# A nanobody against Escherichia coli FlgM

The starting design is a 121-residue nanobody (VHH) set against a largely helical face of the flagellin biosynthesis protein FlgM.

Target: MAYHSPDVTLHYPYLRRMSWAQITAAAEDAEIHHDYARALILWQHAYHAATLTLNKNLAVAKIDFCIKL

Starting design: QVQLVESGGGLVQAGGSLRLSCAASGFTSNFIVMYWYRQAPGKEREWVAAILGLVPLTRYADSVKGRFTISRDNAKNTVYLQMNSLKPEDTAVYYCNVLLRVNPDNTPRYWGQGTQVTVSA

In silico complex, binder last:
């Protein structure tokens, strides 16, 4: 199994425990590897983890980038 | 087994409305994103609209903004495309598509068979 990041491999229970910083780092790693499906789910979770409007807006912008790919 | 079945297409005069449905089976409402695409004869398939699975966001191609609305009914496991102010250039086969989370490393896309929309001048 290619489980390079156990906390972000699309398994909701692990994502619920991750901080904004952890989720966004995993989402950016997915983007670097052109895994936009994984990036999309991670940015949606980042949206929910965000407490600041600025961070919610960042997650939305990233979703907009990934949704077209 | 994942299946997507589109319905609601037909022939309509310009300025008219149609509502397309995409009935999904073989998965719950935990999708990454569901899309509507369309393909006109002799053209490449193009994105029309998207609804995100985990956040309350919808998105639209510029050519349909303000005229089309994507929505979902989780109780019926169905996604809709309300098409208003239809133009002849909207004539196409409309497909729904889901990007699904199956397991940690498997996020496949599934396509429906499509429904024809024809808009007469």
């Amino acid at each position: 199994m290619a489980y390079h990041s156990p906390d972000v491999t699309l398994h909701y229970p692990y994502l619920r425990r991750m901080s904004w910083a952890q989720i966004t780092a995993a989402a950016e790693d997915a983007e670097i590897h052109h895994d936009y499906a994984r990036a999309l789910i991670l940015w949606q979770h980042a949206y929910h983890a965000a407490t600041l409007t600025l961070n919610k807006n960042l997650a939305v912008a990233k979703i907009d980038f990934c949704i077209k790919l | 087994q994942v299946q997507l079945v589109e319905s609601g297409g037909g022939l309509v005069q310009a300025g008219g409305s149609l509502r397309l449905s995409c009935a999904a089976s073989g998965f719950t409402s935990n999708f990454i994103v569901m899309y509507w695409y369309r393909q006109a004869p002799g053209k490449e398939r193009e994105w029309v609209a998207a609804i995100l699975g985990l956040v309350p966001l919808t998105r639209y191609a510029d050519s349909v903004k303000g005229r089309f609305t994507i929505s979902r009914d989780n109780a019926k496991n169905t996604v809709y495309l309300q098409m208003n102010s239809l133009k002849p250039e909207d004539t196409a086969v409309y497909y729904c598509n889901v990007l699904l989370r199956v397991n940690p490393d498997n996020t496949p896309r599934y396509w429906g068979q499509g429904t024809q929309v024809t808009v007469s001048a």

Numbering is sequential along each chain and follows no antibody scheme. All structures and outcomes here are computed predictions, and nothing has been measured.

In the nanobody's CDR1, I32 rests on target L40 and I41, while V33 and Y35 meet target I67. CDR2 residues L52, L54 and V55 surround target Q44, with L57 against target V60 and R59 forming a salt bridge to target D64. CDR3 touches target A37 and I41. Each design is made from the current lead, initially this one, and compared with it.

## The nonpolar patch and the rim of the site

Design 1 combines I to L at position 32, L to R at position 52 and L to S at position 99, and is predicted to bind far worse. The original residues cover nonpolar target surface, including A37, L40, I63 and I67. Adding charge and polarity there plausibly costs packing, but the variant has no reliable pose to inspect.

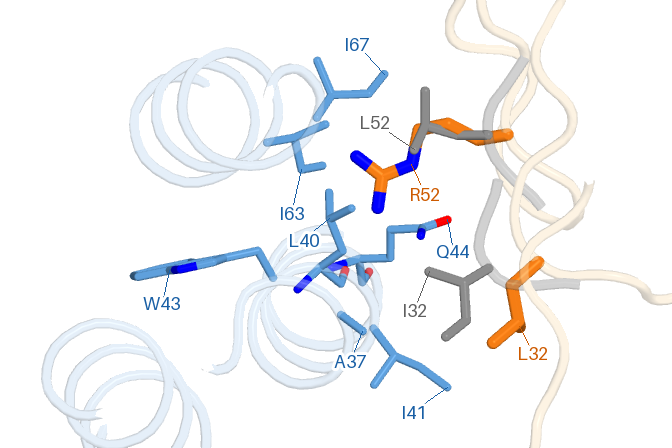
L to R at 52 and I to L at 32, overlaid on the earlier pose near target L40, Q44 and I67, with old side chains gray, new ones orange and target residues blue. These views use one predicted model apiece and draw its polar contacts as dashes; the description keeps to bonds found in a majority of the models.

Design 2 has G to S at position 53, P to V at position 56 and R to K at position 59. Together they are predicted to weaken binding greatly. Binder K59 keeps the salt bridge to target D64 and S53 gains a backbone hydrogen bond to target Q44, but binder L57 leaves target V60. Replacing both a glycine and a proline may reshape CDR2.

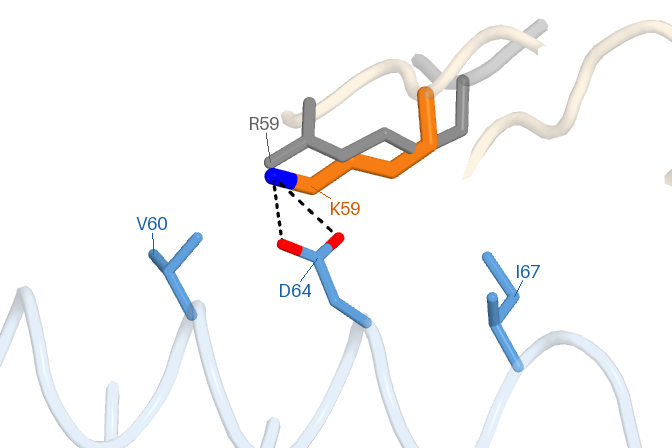
R to K at 59, with target V60, D64 and I67.

R to K at position 101, in design 3, leaves predicted binding about the same. The pose shifts, yet lysine lies against target I41 as arginine does, suggesting that either long side chain can supply this contact.

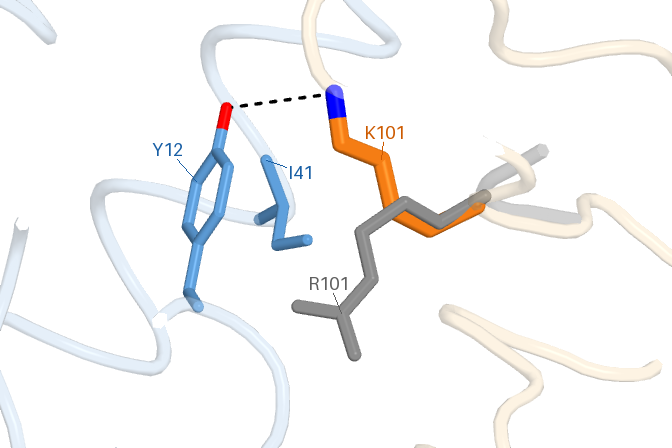
R to K at 101 near target Y12 and I41, with the old binder overlaid on the new pose.

Design 4, V to I at position 55, is also expected to bind about as well as the lead. In a shifted pose, isoleucine retains valine's packing on target Q44, Y47 and H48 but loses the backbone hydrogen bond to Q44.

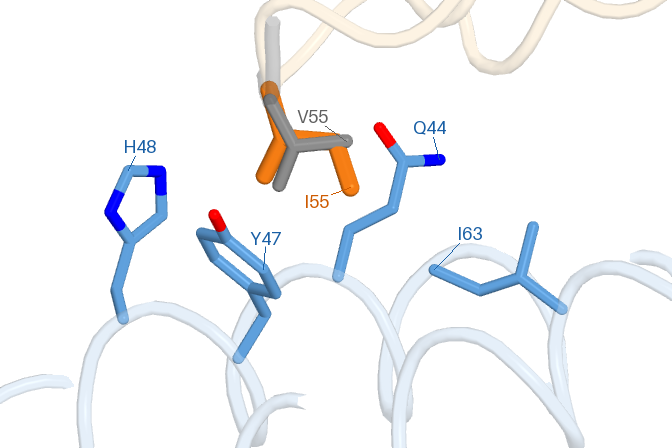
V to I at 55, with target Q44, Y47 and H48.

With P to S at position 56, R to I at position 101 and N to L at position 103, design 5 is expected to be a much weaker binder. Binder I101 still covers target I41, and L103 reaches target H4. However, binder I32 loses its backbone hydrogen bond to target Q44, and L57 loses target V60. Design 2 also lacks both the proline and that V60 contact, so the proline may help position the loop.

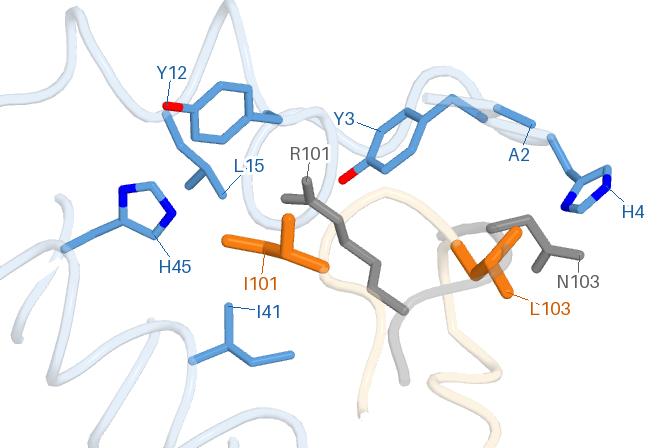
R to I at 101 and N to L at 103, with target H4, I41 and H45.

## CDR2 around target Q44

Design 6 carries L to F at position 52, L to E at position 54 and L to I at position 57, and is predicted to bind much worse. No dependable pose emerges. The lead's leucines lie against target Q44, H45, V60, I63 and I67, and extra bulk or charge could disturb that fit.

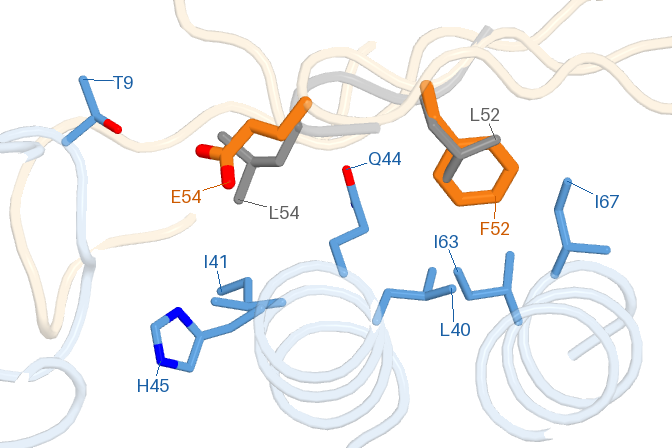
L to F at 52 and L to E at 54, with target Q44, H45, I63 and I67.

In design 7, L to Y at position 52, V to I at position 55 and D to E at position 105 are predicted to impair binding severely. Again the pose is uncertain. Binder I55 is tolerated alone and D105 has no lasting target contact, so suspicion falls on the tyrosine, which may crowd leucine's place among target Q44, I63 and I67.

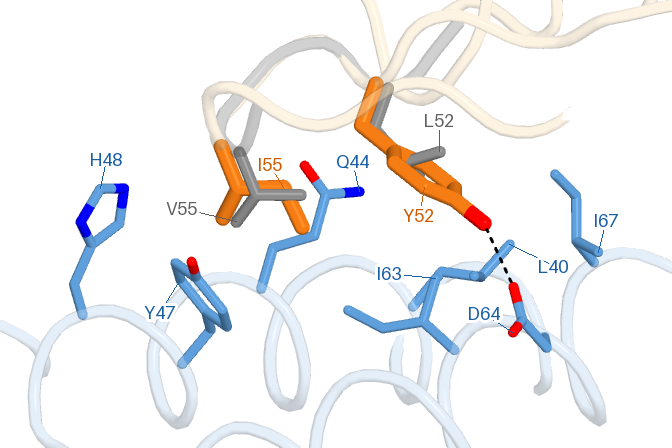
V to I at 55 and L to Y at 52, with target Q44, Y47, I63 and I67.

Design 8, G to R at position 53, is predicted to bind worse. Like glycine, arginine only grazes target Q44. Binder V33 gains target L40, but I32 loses its backbone hydrogen bond to Q44. The long, charged side chain seems to disturb its neighbours while adding little itself.

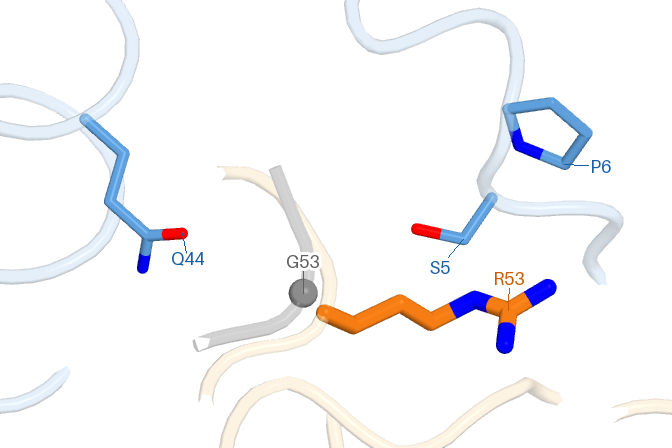
G to R at 53, with target S5, P6 and Q44.

## CDR1 and its neighbours along the target helices

V to S at position 33, Y to L at position 35 and D to Y at position 105 make up design 9, expected to be a far weaker binder. Binder S33 gives up target I67. L35 still touches it but cannot replace tyrosine's hydrogen bond to its backbone, and Y105 only brushes target H4. Binder Y37, W47 and R59 pick up I67, apparently without making up for these losses and for I32's lost hold on target L40 and Q44.

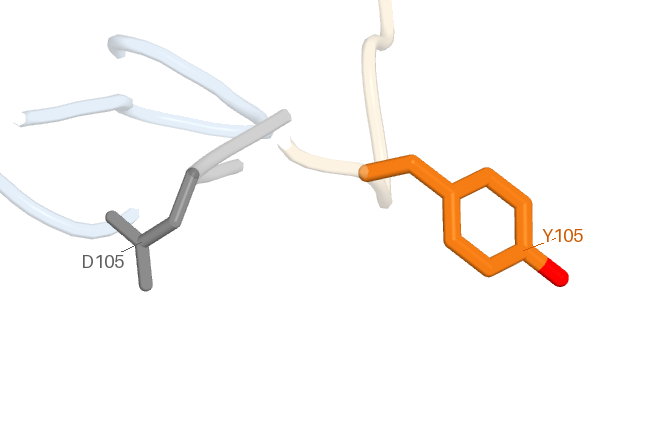
D to Y at 105, with the old binder overlaid on the new pose and no target residue near enough to draw.

Design 10, Y to W at position 35, is predicted to bind better and becomes the current lead. Tryptophan keeps both the packing on target I67 and the hydrogen bond to its backbone, and also reaches target L40, as binder V33 now does. The larger ring probably helps by covering more nonpolar surface while still offering a hydrogen bond donor.

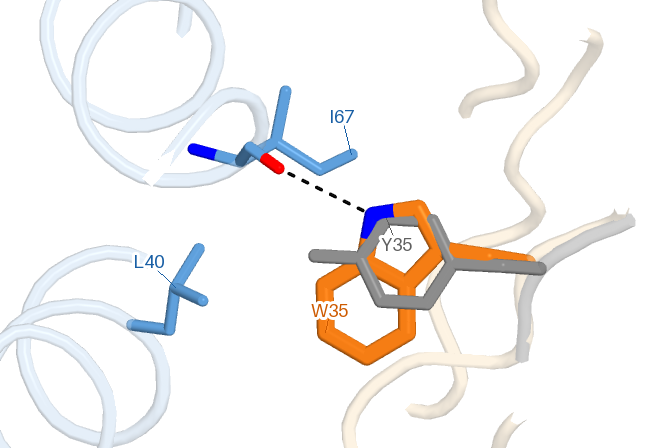
Y to W at 35, with target L40 and I67.

Design 11 adds I to M at position 32, P to R at position 56 and L to F at position 99, which are predicted to weaken binding sharply. With no trustworthy pose, the cause is unresolved. The mutations alter the side chains over target A37, L40 and I41 and again remove the CDR2 proline.

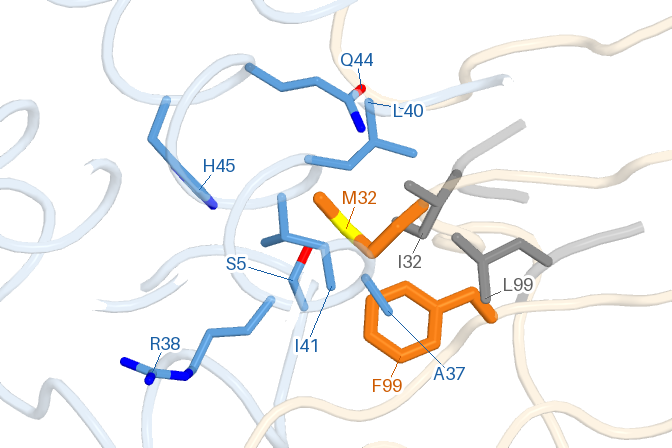
I to M at 32 and L to F at 99, with target A37, L40 and I41.

Predicted binding is essentially unchanged in design 12, V to Y at position 55. Tyrosine trades target Y47 and a backbone hydrogen bond to Q44 for packing and a hydrogen bond with target H45. Elsewhere, gains on target I41 and I67 accompany losses at H48, V60 and D64, and these may roughly cancel.

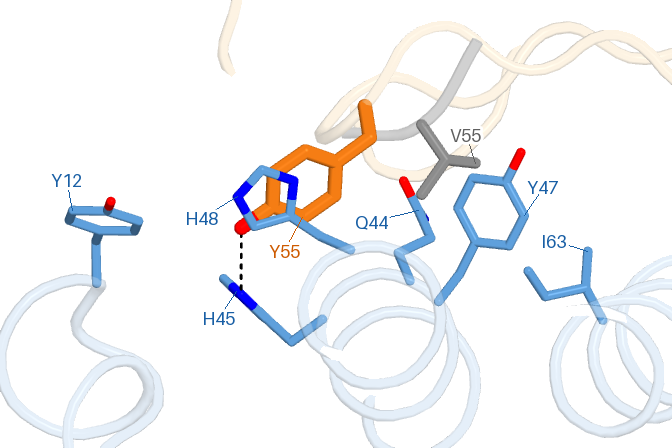
V to Y at 55, with target Q44, H45, Y47 and H48.

Design 13 brings together I to Y at position 32, V to I at position 55 and V to I at position 102. It is expected to be a stronger binder and becomes the current lead. In a shifted pose, binder Y32 leaves target L40, keeps I41 and the backbone hydrogen bond to Q44, and adds a hydrogen bond to H45. Binder I55 holds target Q44 and Y47, while I102 makes no stable contact. The tyrosine is a plausible contributor, but is not tested alone.

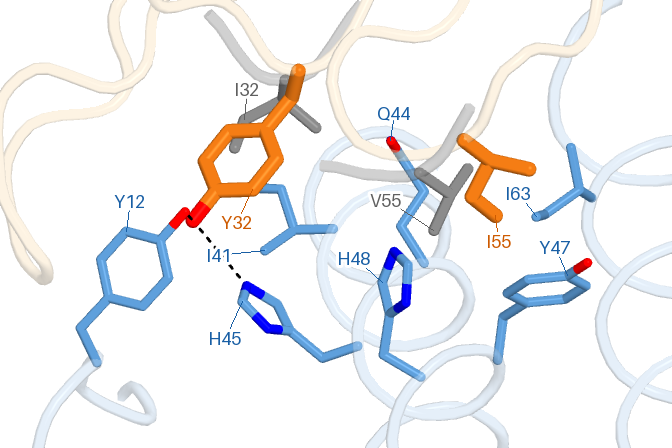
V to I at 55 and I to Y at 32, with target I41, Q44, H45 and Y47.

Design 14, with W to Y at position 35, G to N at position 53 and L to I at position 57, is predicted to bind about as well as the lead. The pose shifts, and binder Y35 touches target I67 without tryptophan's L40 contact or hydrogen bond. Binder N53 skims target Q44 and I57 keeps V60. New packing from binder I102 on target R38 and I41 may offset the losses, which include backbone hydrogen bonds to Q44.

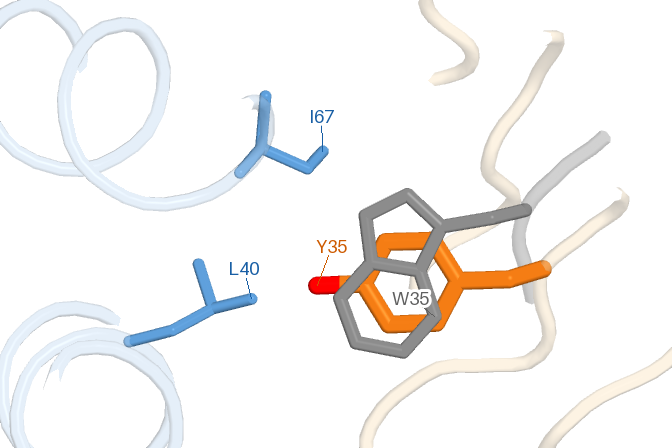
W to Y at 35, with target L40 and I67.

L to F at position 52, in design 15, is predicted to impair binding. Phenylalanine meets the same target residues as leucine: Q44, I63 and I67. However, binder V33 loses I67 and W35 loses its hydrogen bond to that residue's backbone. The ring may displace its neighbours, consistent with the earlier designs that enlarge this side chain.

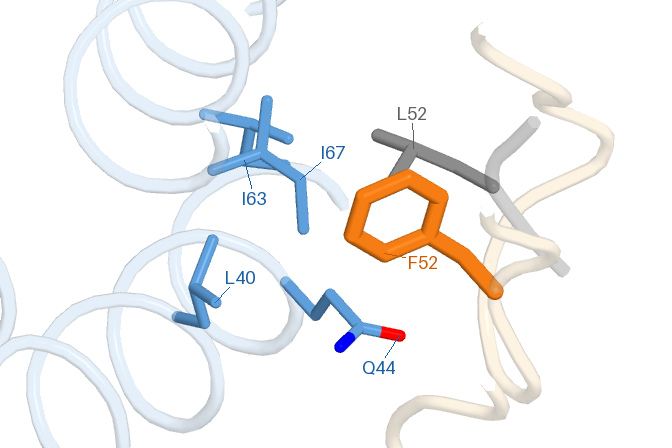
L to F at 52, with target L40, Q44, I63 and I67.

## The CDR3 and CDR1 flanks

Design 16, N to S at position 106, has no appreciable effect on predicted binding. Neither of these polar residues makes a persistent contact with the target.

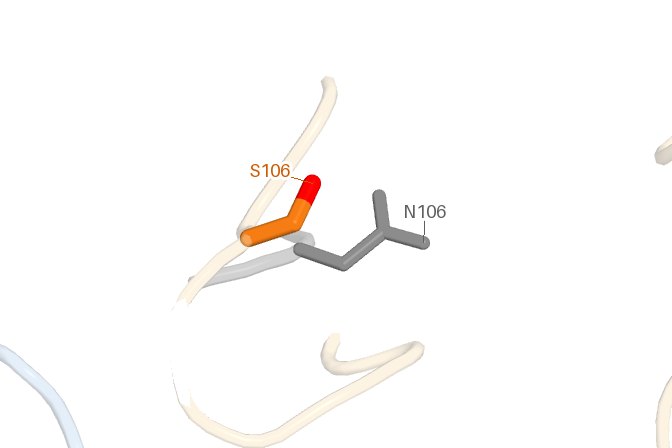
N to S at 106, with no target residue within drawing range.

Design 17 combines S to F at position 29, F to P at position 31 and V to A at position 33. It is predicted to bind better and becomes the current lead, in a different pose. Binder P31 rests on target I41, where phenylalanine has no steady contact. A33 gives up valine's packing on target L40 and I67, and position 29 stays out of regular contact. A reshaped CDR1 may explain the gain, though no single mutation can be credited.

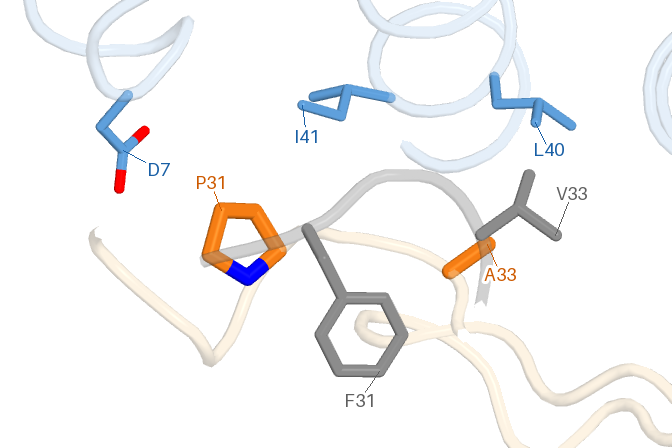
V to A at 33 and F to P at 31 near target D7, L40 and I41, with the old binder overlaid on the new pose.

## What the target favors

Design 17 is the best overall, predicted to bind far better than the start and with a confidently modelled interface. It carries forward the mutations of designs 10, 13 and 17.

Final design: QVQLVESGGGLVQAGGSLRLSCAASGFTFNPYAMWWYRQAPGKEREWVAAILGLIPLTRYADSVKGRFTISRDNAKNTVYLQMNSLKPEDTAVYYCNVLLRINPDNTPRYWGQGTQVTVSA

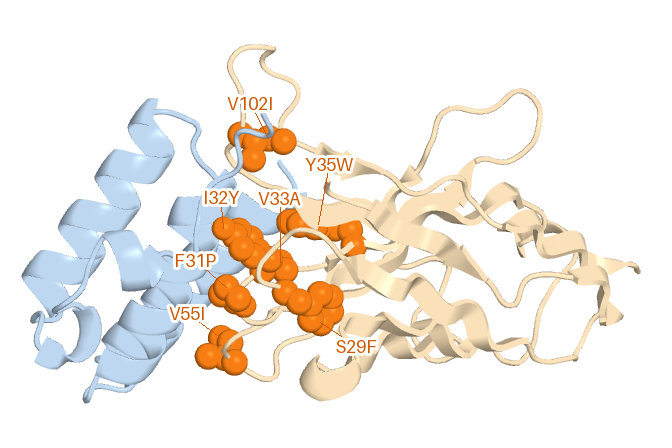
The whole final complex, with the target pale blue, the binder pale orange and side chains that differ from the start as orange spheres.

The predictions favor nonpolar cover over target L40, I41, I63 and I67, supported by hydrogen bonds. Binder position 35 suits a large aromatic donor, with tryptophan spanning target L40 and I67 and bonding to the I67 backbone. Binder P31 and Y32 cover target I41, and Y32 now bonds to the backbone of target P6.

In CDR2, the favored arrangement is leucine at 52, hydrophobic side chains at 54, 55 and 57, and backbone hydrogen bonds from positions 53 to 55 to target Q44. Position 55 accepts valine, isoleucine or tyrosine. At the rim, binder L99 covers target Y36 and A37, while R59 and R101 pair with target D64 and D35.

The predictions disfavor phenylalanine at binder position 52 and arginine at 53. Tyrosine or arginine at 52 and replacement of P56 also look best avoided, although that evidence comes only from combined mutations.